# Shaping an antibody to a bacterial DUF882 protein

The binder, an antibody Fv, covers a patch of helices, strands and loops on a bacterial DUF882 domain-containing protein, where charged residues sit among hydrophobic ones.

Target: MGNISKNFSRAEFACHCGCGYDEVSFALASALQKLRGRIGKPIVVISGCRCAKHNRAVGGAKSSQHLRGTAADVVAPGITLFELFNHALEIPEFSRGGIGIYPGRFLHLDVRGRPARWSYGGLTFPAALAKIQIDSAPLAGFVGPQGK

Starting Fv: VH: DVQLQESGPSLVKPSQTLSLTCSVTGDSVLSGDWSWIRKFPGNRLEYMGYVFYEGFLFYNPSLKSRISITRDTSKNQYYLDLNSVTTEDTATYYCANLFKGYWGQGTLVTVSA VL: DIVLTQSPATLSVTPGNSVSLSCRASQSILKDLHWYQQKSHESPRLLIKYASTLLSGIPSRFSGSGSGTDFTLSINSVETEDFGMYFCQQDFRTPSTFGGGTKLEIK

In silico complex, binder last:
Amino acid sequence: MGNISKNFSRAEFACHCGCGYDEVSFALASALQKLRGRIGKPIVVISGCRCAKHNRAVGGAKSSQHLRGTAADVVAPGITLFELFNHALEIPEFSRGGIGIYPGRFLHLDVRGRPARWSYGGLTFPAALAKIQIDSAPLAGFVGPQGK
Amino acid sequence: DVQLQESGPSLVKPSQTLSLTCSVTGDSVLSGDWSWIRKFPGNRLEYMGYVFYEGFLFYNPSLKSRISITRDTSKNQYYLDLNSVTTEDTATYYCANLFKGYWGQGTLVTVSA
Amino acid sequence: DIVLTQSPATLSVTPGNSVSLSCRASQSILKDLHWYQQKSHESPRLLIKYASTLLSGIPSRFSGSGSGTDFTLSINSVETEDFGMYFCQQDFRTPSTFGGGTKLEIK
């Protein structure tokens, strides 16, 4: 049992710089809990809340939803990124929000209230989607987020 | 300008842990992909693993969980530990940020009794 | 793992002539193929990303083409500074892999 929903605790979203910023929005936590329920597998939060200093250090955008506690970068080790993407589209907050594809890595999911679609690595969103669809194996070699 | 510099021992005995440091100047180890790659005798390159962004870790399964990649953001360094080495681990080891096209000079590590 | 096969292993050329280096993937990797040059006693240098995108600062005599499984690096009018090793790399599927290399040497 988590302390903000069945499967999520506030500490999982804490800023990695150690400042203590862990004010994850209810809308995000609720949407992630729905996603968890659909996939039936643990969701690993790679990045949640970021303070302004840490956001700059990681190269985050000035207007990053991570600054507001409304975004998480996530992976589900038991399923492919394509499966995770399709399940996320069934969650209204994510289908109406931002989804960023990081092939071979994770998805960015946010509850910004308007659709945004992008990809990492110089690929267009359709190309990144095609890539994760073809690469149908679960992530090999992923060992989890590195602790602080 | 970004520079990467490997450092560590040039000789390691079998069964020991090979430990290397990559010192990065001109960019942050929190920004982007920070990889370890090795080149064996005979020019074969192997992508060993990377740490990405906020600590997303990837290790090549061929290394059978012998590998560890860690960071120290205060020193702007990242590290390779490869445990239980054998003579087959003799190679030139590179640290790199492949998306930005930066490579260190490489350091030859020989594993020999 | 995706295997990249480079051919020929060694290519001898007189400066001023043009050459093509082949990289073949064991399965489709779309355009997720990158080319590196490594001269003696130097680190690898990225020349081309995504099969055909030339990096800033790389001479225009270098070009890349291909998609799917067959890729080519071309050098028009080879210069003496071009001799060395050339590697292809795929980043389509983990783990990322490299080809065995082509040595470009003076004839």

All structures and outcomes here come from computation, not experiment. H: and L: mark the binder's heavy and light chains, each numbered sequentially; unprefixed positions belong to the target. Each step is compared with the parent sequence, the best design so far.

## Step 1

Should H:Asp33 to Ala and H:Gly55 to Asn go into the affinity-maturation round? In CDR-H1, the aspartate forms a salt bridge with Arg105 and a hydrogen bond with Tyr120; the CDR-H2 glycine grazes Gly144.

Result: No; predicted binding falls sharply. Alanine loses both bonds, probably the main cost, and asparagine finds no lasting partner.

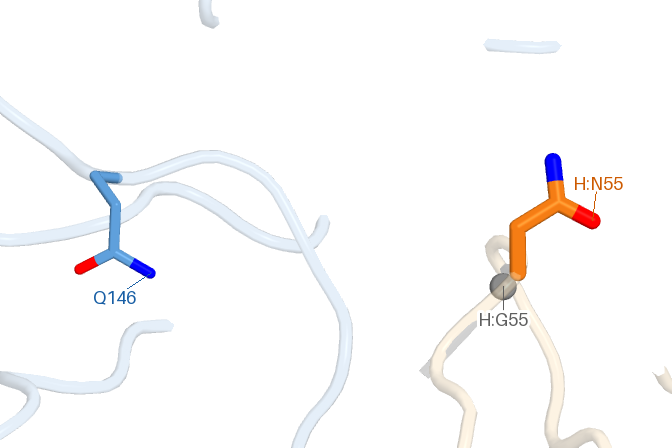
H:Gly55 to Asn near Gln146, with the old side chain gray, the new one orange and target residues blue. Throughout, dashed lines are the polar contacts of just the one model drawn; the discussion ignores those that don't recur across predictions.

## Step 2

True or false: H:Leu30 to Ile with H:Leu57 to Lys strengthens binding. The CDR-H1 leucine rests against Ala57 and Val58, the CDR-H2 leucine against Val143.

Result: False; modelled binding gets much weaker. Isoleucine keeps its neighbours, while lysine trades packing for a backbone hydrogen bond with Val143. Lost hydrophobic contact may contribute.

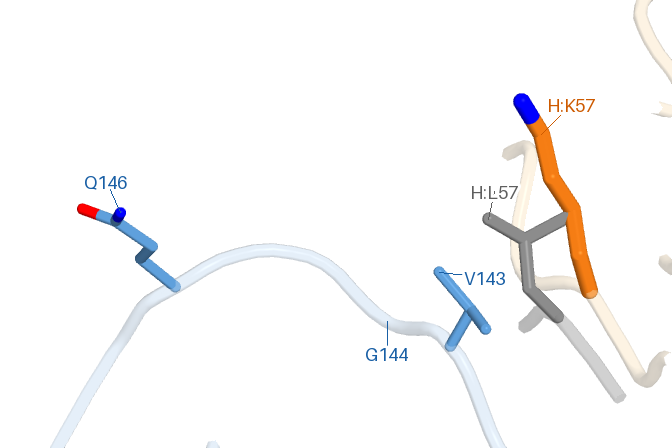
H:Leu57 to Lys beside Val143, Gly144 and Gln146.

## Step 3

Evaluate H:Phe56 to Tyr with H:Tyr59 to Phe, both in CDR-H2: better binder, worse or equivalent? The phenylalanine nestles among Ile46, Arg105, Phe106 and Phe142; the tyrosine brushes Val143.

Result: Worse, by prediction. H:Phe59 meets Val143, and H:Tyr56 hydrogen-bonds to the Arg105 backbone but leaves Phe106. A hydroxyl may fit this largely hydrophobic pocket poorly.

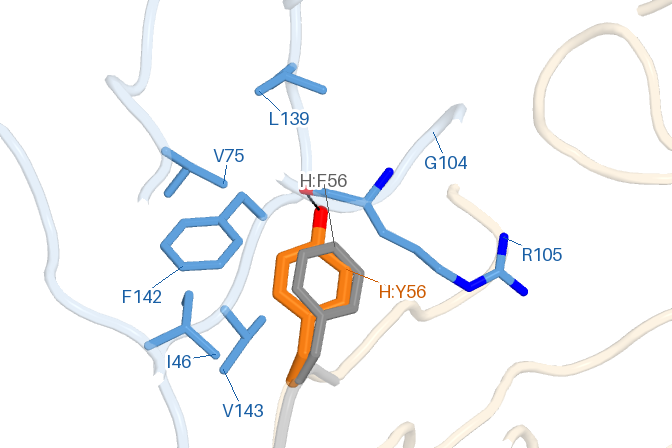
H:Phe56 to Tyr among Ile46, Arg105 and Phe142.

## Step 4

Hypothetically, would H:Asp33 to Glu with L:Tyr50 to Phe make binding worse or better? The aspartate holds Arg105 and Tyr120. The CDR-L2 tyrosine lies against Gly121 and Leu123, hydrogen-bonding to the glycine's backbone.

Result: Better, as computed; both changes join the parent sequence. Glutamate keeps the salt bridge, and phenylalanine adds contact with Gly122. Both positions lose their hydrogen bonds, so charge pairing and packing may matter more.

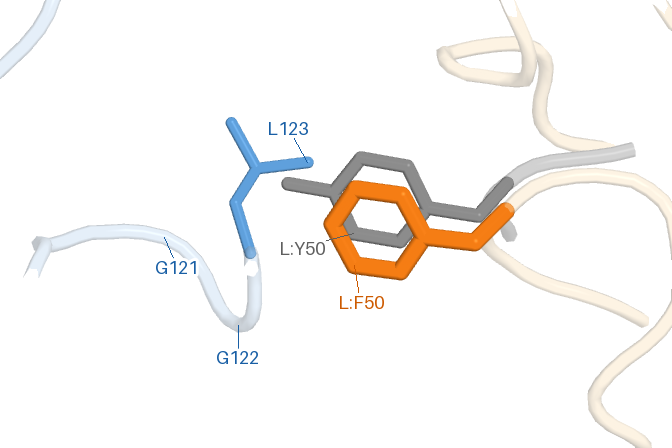
L:Tyr50 to Phe along Gly121, Gly122 and Leu123.

## Step 5

Should H:Phe52 to Met and L:Phe92 to Leu go into the maturation round? The first ring, in CDR-H2, touches Tyr102, Arg105, Phe106 and Tyr120; the second, in CDR-L3, touches Lys131 and Ile134.

Result: Yes; predicted binding improves, and both carry forward. Only Tyr102 drops from their contacts. H:Glu33 now hydrogen-bonds to Tyr120 and L:Asp91 forms a salt bridge with Lys131, although L:Arg93 loses its bridge to Asp135. Slimmer side chains may let neighbours settle closer.

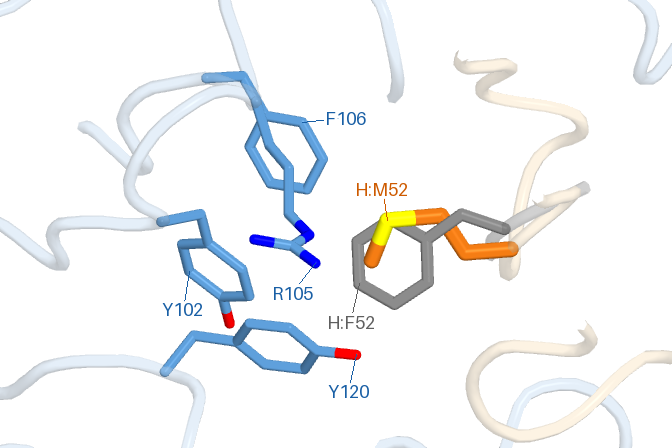
H:Phe52 to Met with Tyr102, Arg105, Phe106 and Tyr120.

## Step 6

True or false: H:Leu57 to Phe with H:Phe99 to Trp strengthens binding. The leucine now only skims Phe142, Gly144 and Gln146; the CDR-H3 phenylalanine lies on Tyr120 and Gly121.

Result: False; expected binding weakens. H:Phe57 gains contacts from Gly141 to Val143, but tryptophan loses Gly121 and H:Met52 leaves Phe106. The added bulk may disturb the fit.

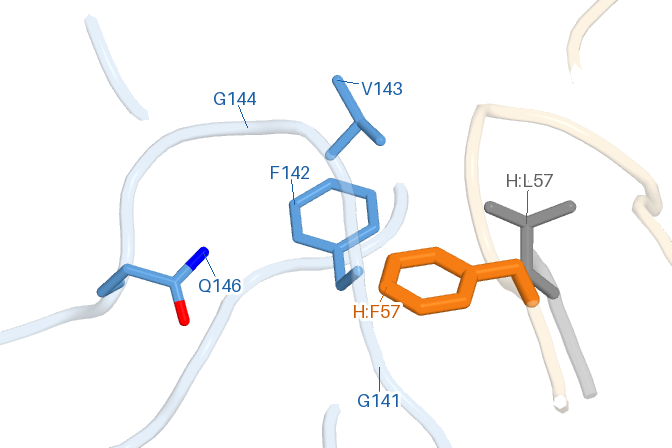
H:Leu57 to Phe beside Gly141, Phe142 and Val143.

## Step 7

Evaluate H:Phe56 to Trp with L:Thr94 to Pro: better, worse or equivalent? The phenylalanine occupies the pocket by Phe106; the CDR-L3 threonine hydrogen-bonds to Asp135 through backbone and side chain.

Result: A worse binder in the model. Tryptophan reaches more residues but loses Phe106. Proline cannot donate either hydrogen bond, and the L:Asp91 salt bridge disappears. These losses plausibly outweigh the wider contact.

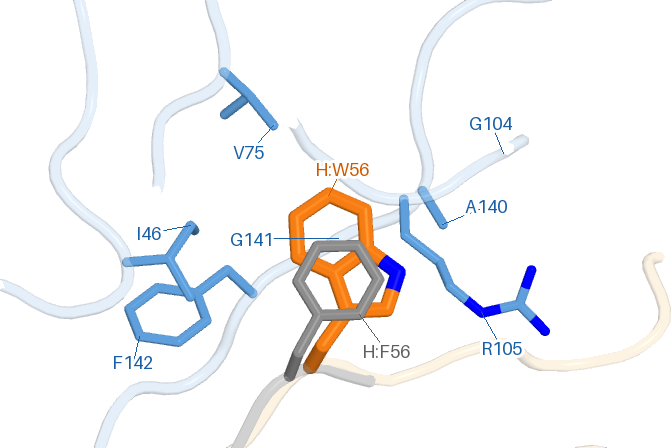
H:Phe56 to Trp among Ile46, Val75, Arg105 and Phe142.

## Step 8

Would H:Gly55 to Pro with H:Phe99 to Lys make binding worse or better? The glycine lightly touches Gly144 and Gln146; the phenylalanine covers Tyr120 and Gly121.

Result: Worse, the model suggests. Proline meets Pro145. Lysine keeps the ring's partners but brings positive charge close to Arg105, a likely source of repulsion.

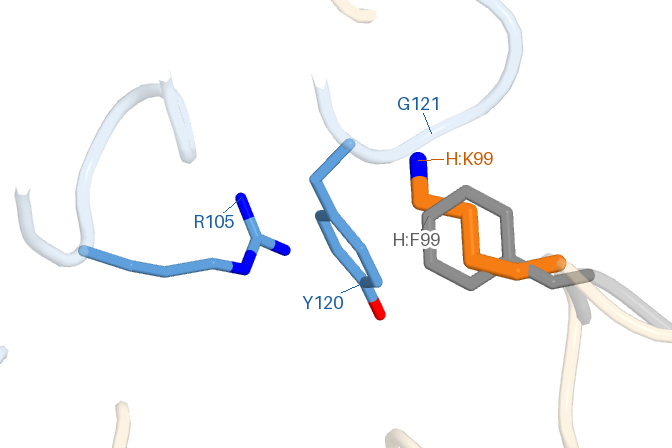
H:Phe99 to Lys near Arg105, Tyr120 and Gly121.

## Step 9

Should H:Glu33 to Gln and H:Tyr59 to Met go into the maturation round? The glutamate engages Arg105 and Tyr120; the tyrosine grazes Ala140.

Result: No; computed binding drops steeply. Methionine reaches Val143, but neutral glutamine offers Arg105 only a hydrogen bond and releases Tyr120. The missing charge is the likeliest cause.

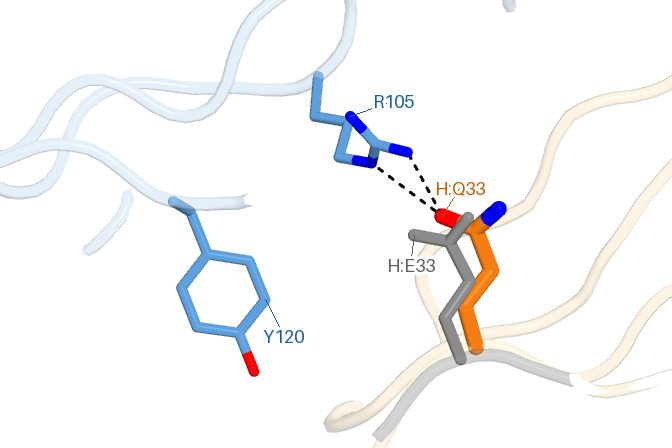
H:Glu33 to Gln facing Arg105 and Tyr120.

## Step 10

True or false: H:Glu33 to Asp with L:Thr94 to Ile strengthens binding. The glutamate bonds with Arg105 and Tyr120, the threonine with Asp135.

Result: False; predicted binding is far weaker. Aspartate retains both bonds, though H:Tyr50 loses its hydrogen bond to Arg105. Isoleucine abandons Asp135 for Gly104. Together with step 7, this suggests the threonine's hydrogen bonds matter.

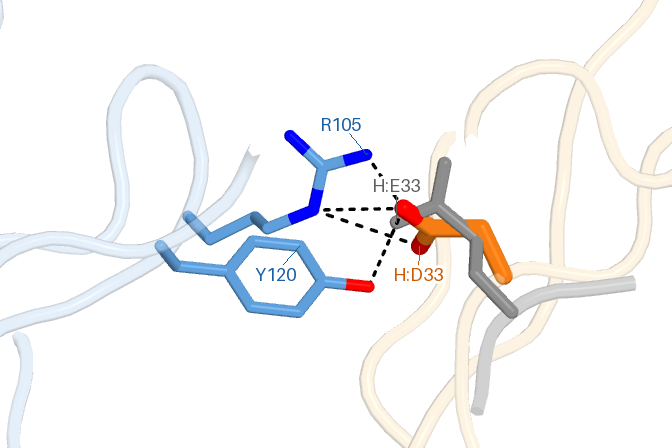
H:Glu33 to Asp facing Arg105 and Tyr120.

## Step 11

Evaluate H:Ser28 to Leu with H:Phe58 to Gln: better, worse or equivalent? The CDR-H1 serine just reaches Ala57, and the CDR-H2 phenylalanine just reaches Ala140.

Result: Worse, as modelled. Leucine stays peripheral, while glutamine settles against Ala140. The contacts do not explain the decline.

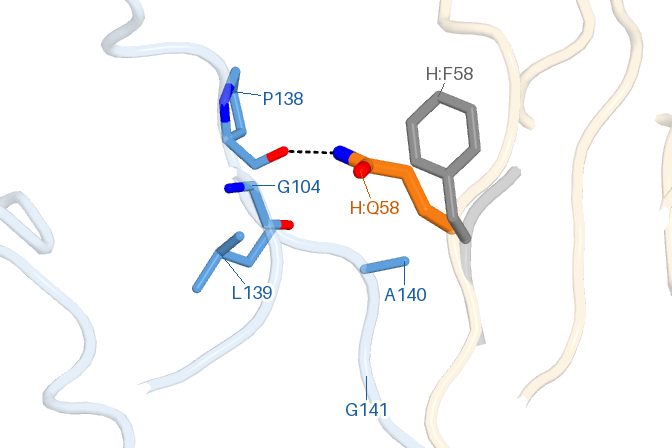
H:Phe58 to Gln near Leu139, Ala140 and Gly141.

## Step 12

Hypothetically, would H:Tyr59 to His with L:Arg93 to Ser make binding worse or better? The tyrosine skims Ala140; the CDR-L3 arginine leans on Ile134 and hydrogen-bonds to its backbone.

Result: Neither; predicted binding is about the same, and the parent sequence stays. Histidine gains Val143 and a backbone bond with Gly141, and serine bonds to Asp135. Losing the arginine's contacts and the L:Asp91 salt bridge may offset this.

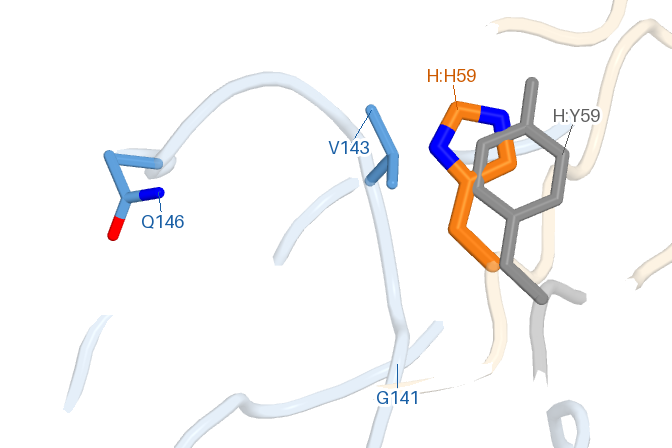
H:Tyr59 to His near Gly141, Val143 and Gln146.

## Step 13

Should H:Glu33 to Leu and H:Leu57 to Phe go into the maturation round? The glutamate pairs with Arg105 and Tyr120; the leucine brushes Phe142, Gly144 and Gln146.

Result: No; the prediction is far poorer, and the complex cannot be placed reliably. New contacts are therefore unknown, but removing the charged partner of Arg105 is a plausible cause.

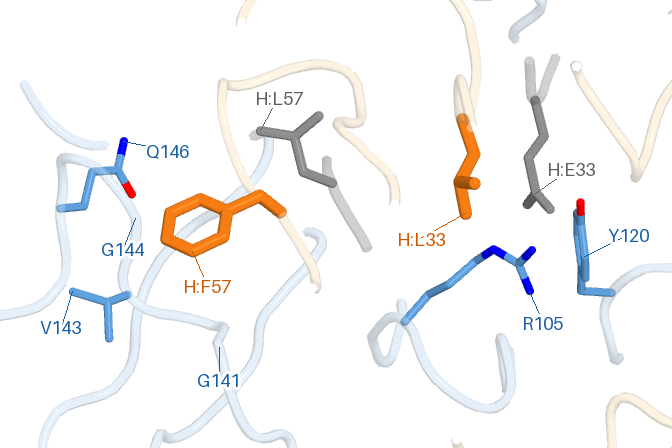
H:Glu33 to Leu and H:Leu57 to Phe, with Arg105, Tyr120, Gly141 and Val143.

## Step 14

True or false: H:Phe56 to Tyr with H:Phe58 to Tyr strengthens binding. The first ring contacts Ile46, Arg105, Phe106 and Phe142; the second grazes Ala140.

Result: False; modelled binding weakens. H:Tyr58 rests on Ala140. H:Tyr56 again bonds to the Arg105 backbone, now losing both Phe106 and Phe142, which supports the pocket's apparent preference for nonpolar side chains.

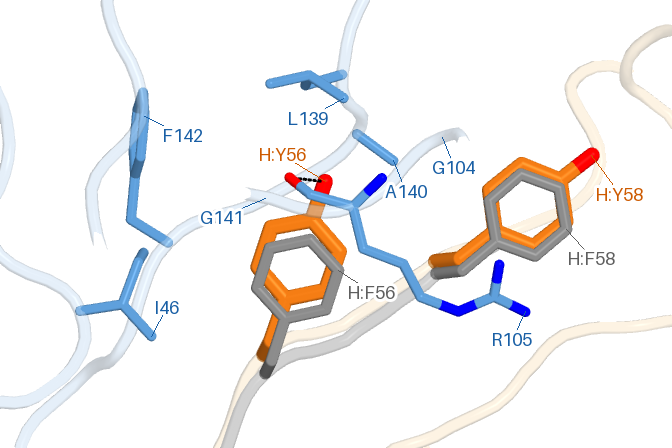
H:Phe56 to Tyr and H:Phe58 to Tyr, with Ile46, Arg105, Ala140 and Phe142.

## Step 15

Evaluate H:Gly55 to Pro with H:Phe56 to Leu: better, worse or equivalent? The glycine skims Gly144 and Gln146; the phenylalanine sits among Ile46, Arg105, Phe106 and Phe142.

Result: A better binder, by prediction; both changes are kept. Proline lies against Val143, sharing a backbone hydrogen bond with it. Leucine exchanges Ile46 for Ala140 and keeps the rest, while H:Glu54 loses its salt bridge to Arg50. A stiffer loop with a compact side chain may fit better, though neither change is tested alone.

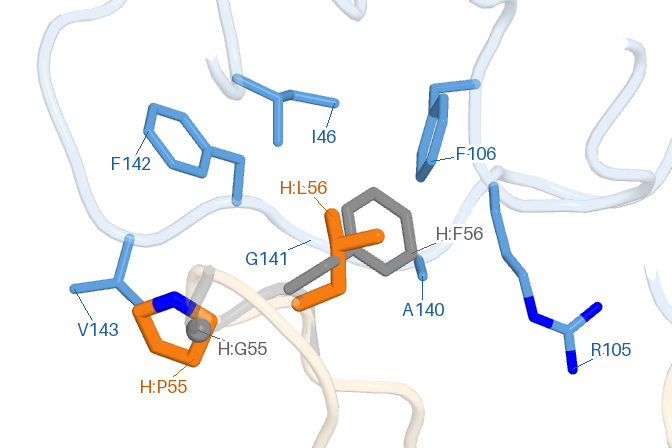
H:Gly55 to Pro and H:Phe56 to Leu, with Arg105, Phe106, Ala140, Phe142 and Val143.

## What this target wants

The best design combines steps 4, 5 and 15. Its modelled interface is confident, and its predicted binding far exceeds the starting design's.

Final Fv: VH: DVQLQESGPSLVKPSQTLSLTCSVTGDSVLSGEWSWIRKFPGNRLEYMGYVMYEPLLFYNPSLKSRISITRDTSKNQYYLDLNSVTTEDTATYYCANLFKGYWGQGTLVTVSA VL: DIVLTQSPATLSVTPGNSVSLSCRASQSILKDLHWYQQKSHESPRLLIKFASTLLSGIPSRFSGSGSGTDFTLSINSVETEDFGMYFCQQDLRTPSTFGGGTKLEIK

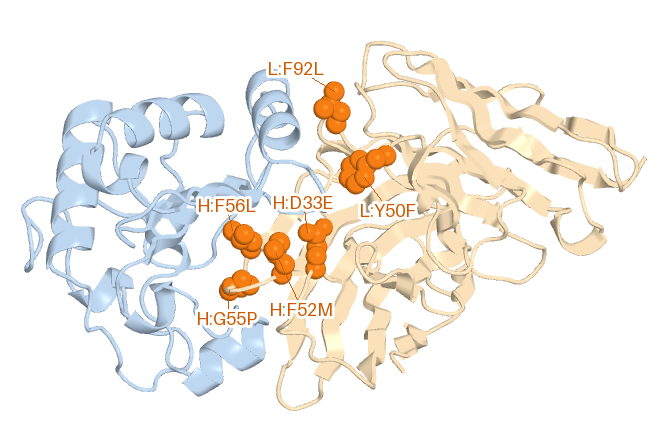
The final complex, with the target pale blue, the binder pale orange and changed side chains as orange spheres.

Because changes come in pairs, single-position lessons remain inferences. The predictions favor an acid, here H:Glu33, facing Arg105, and hydrogen-bond donors at L:Thr94 for Asp135. They favor moderate nonpolar side chains: H:Met52 by Tyr120, H:Pro55 on Val143, H:Leu56 against Phe106 and Phe142, L:Phe50 on Leu123 and L:Leu92 on Ile134.

Other contacts come from unchanged residues: H:Tyr53 bonds with Arg50 and Asp73, H:Glu54 with His16, Ser47 and His54, and L:Asp32 and L:Asp91 with Lys131, while H:Phe99 covers Tyr120.

The predictions argue against neutralizing H:Glu33, placing positive charge near Arg105, replacing H:Phe56 with tyrosine or tryptophan, or making L:Thr94 nonpolar.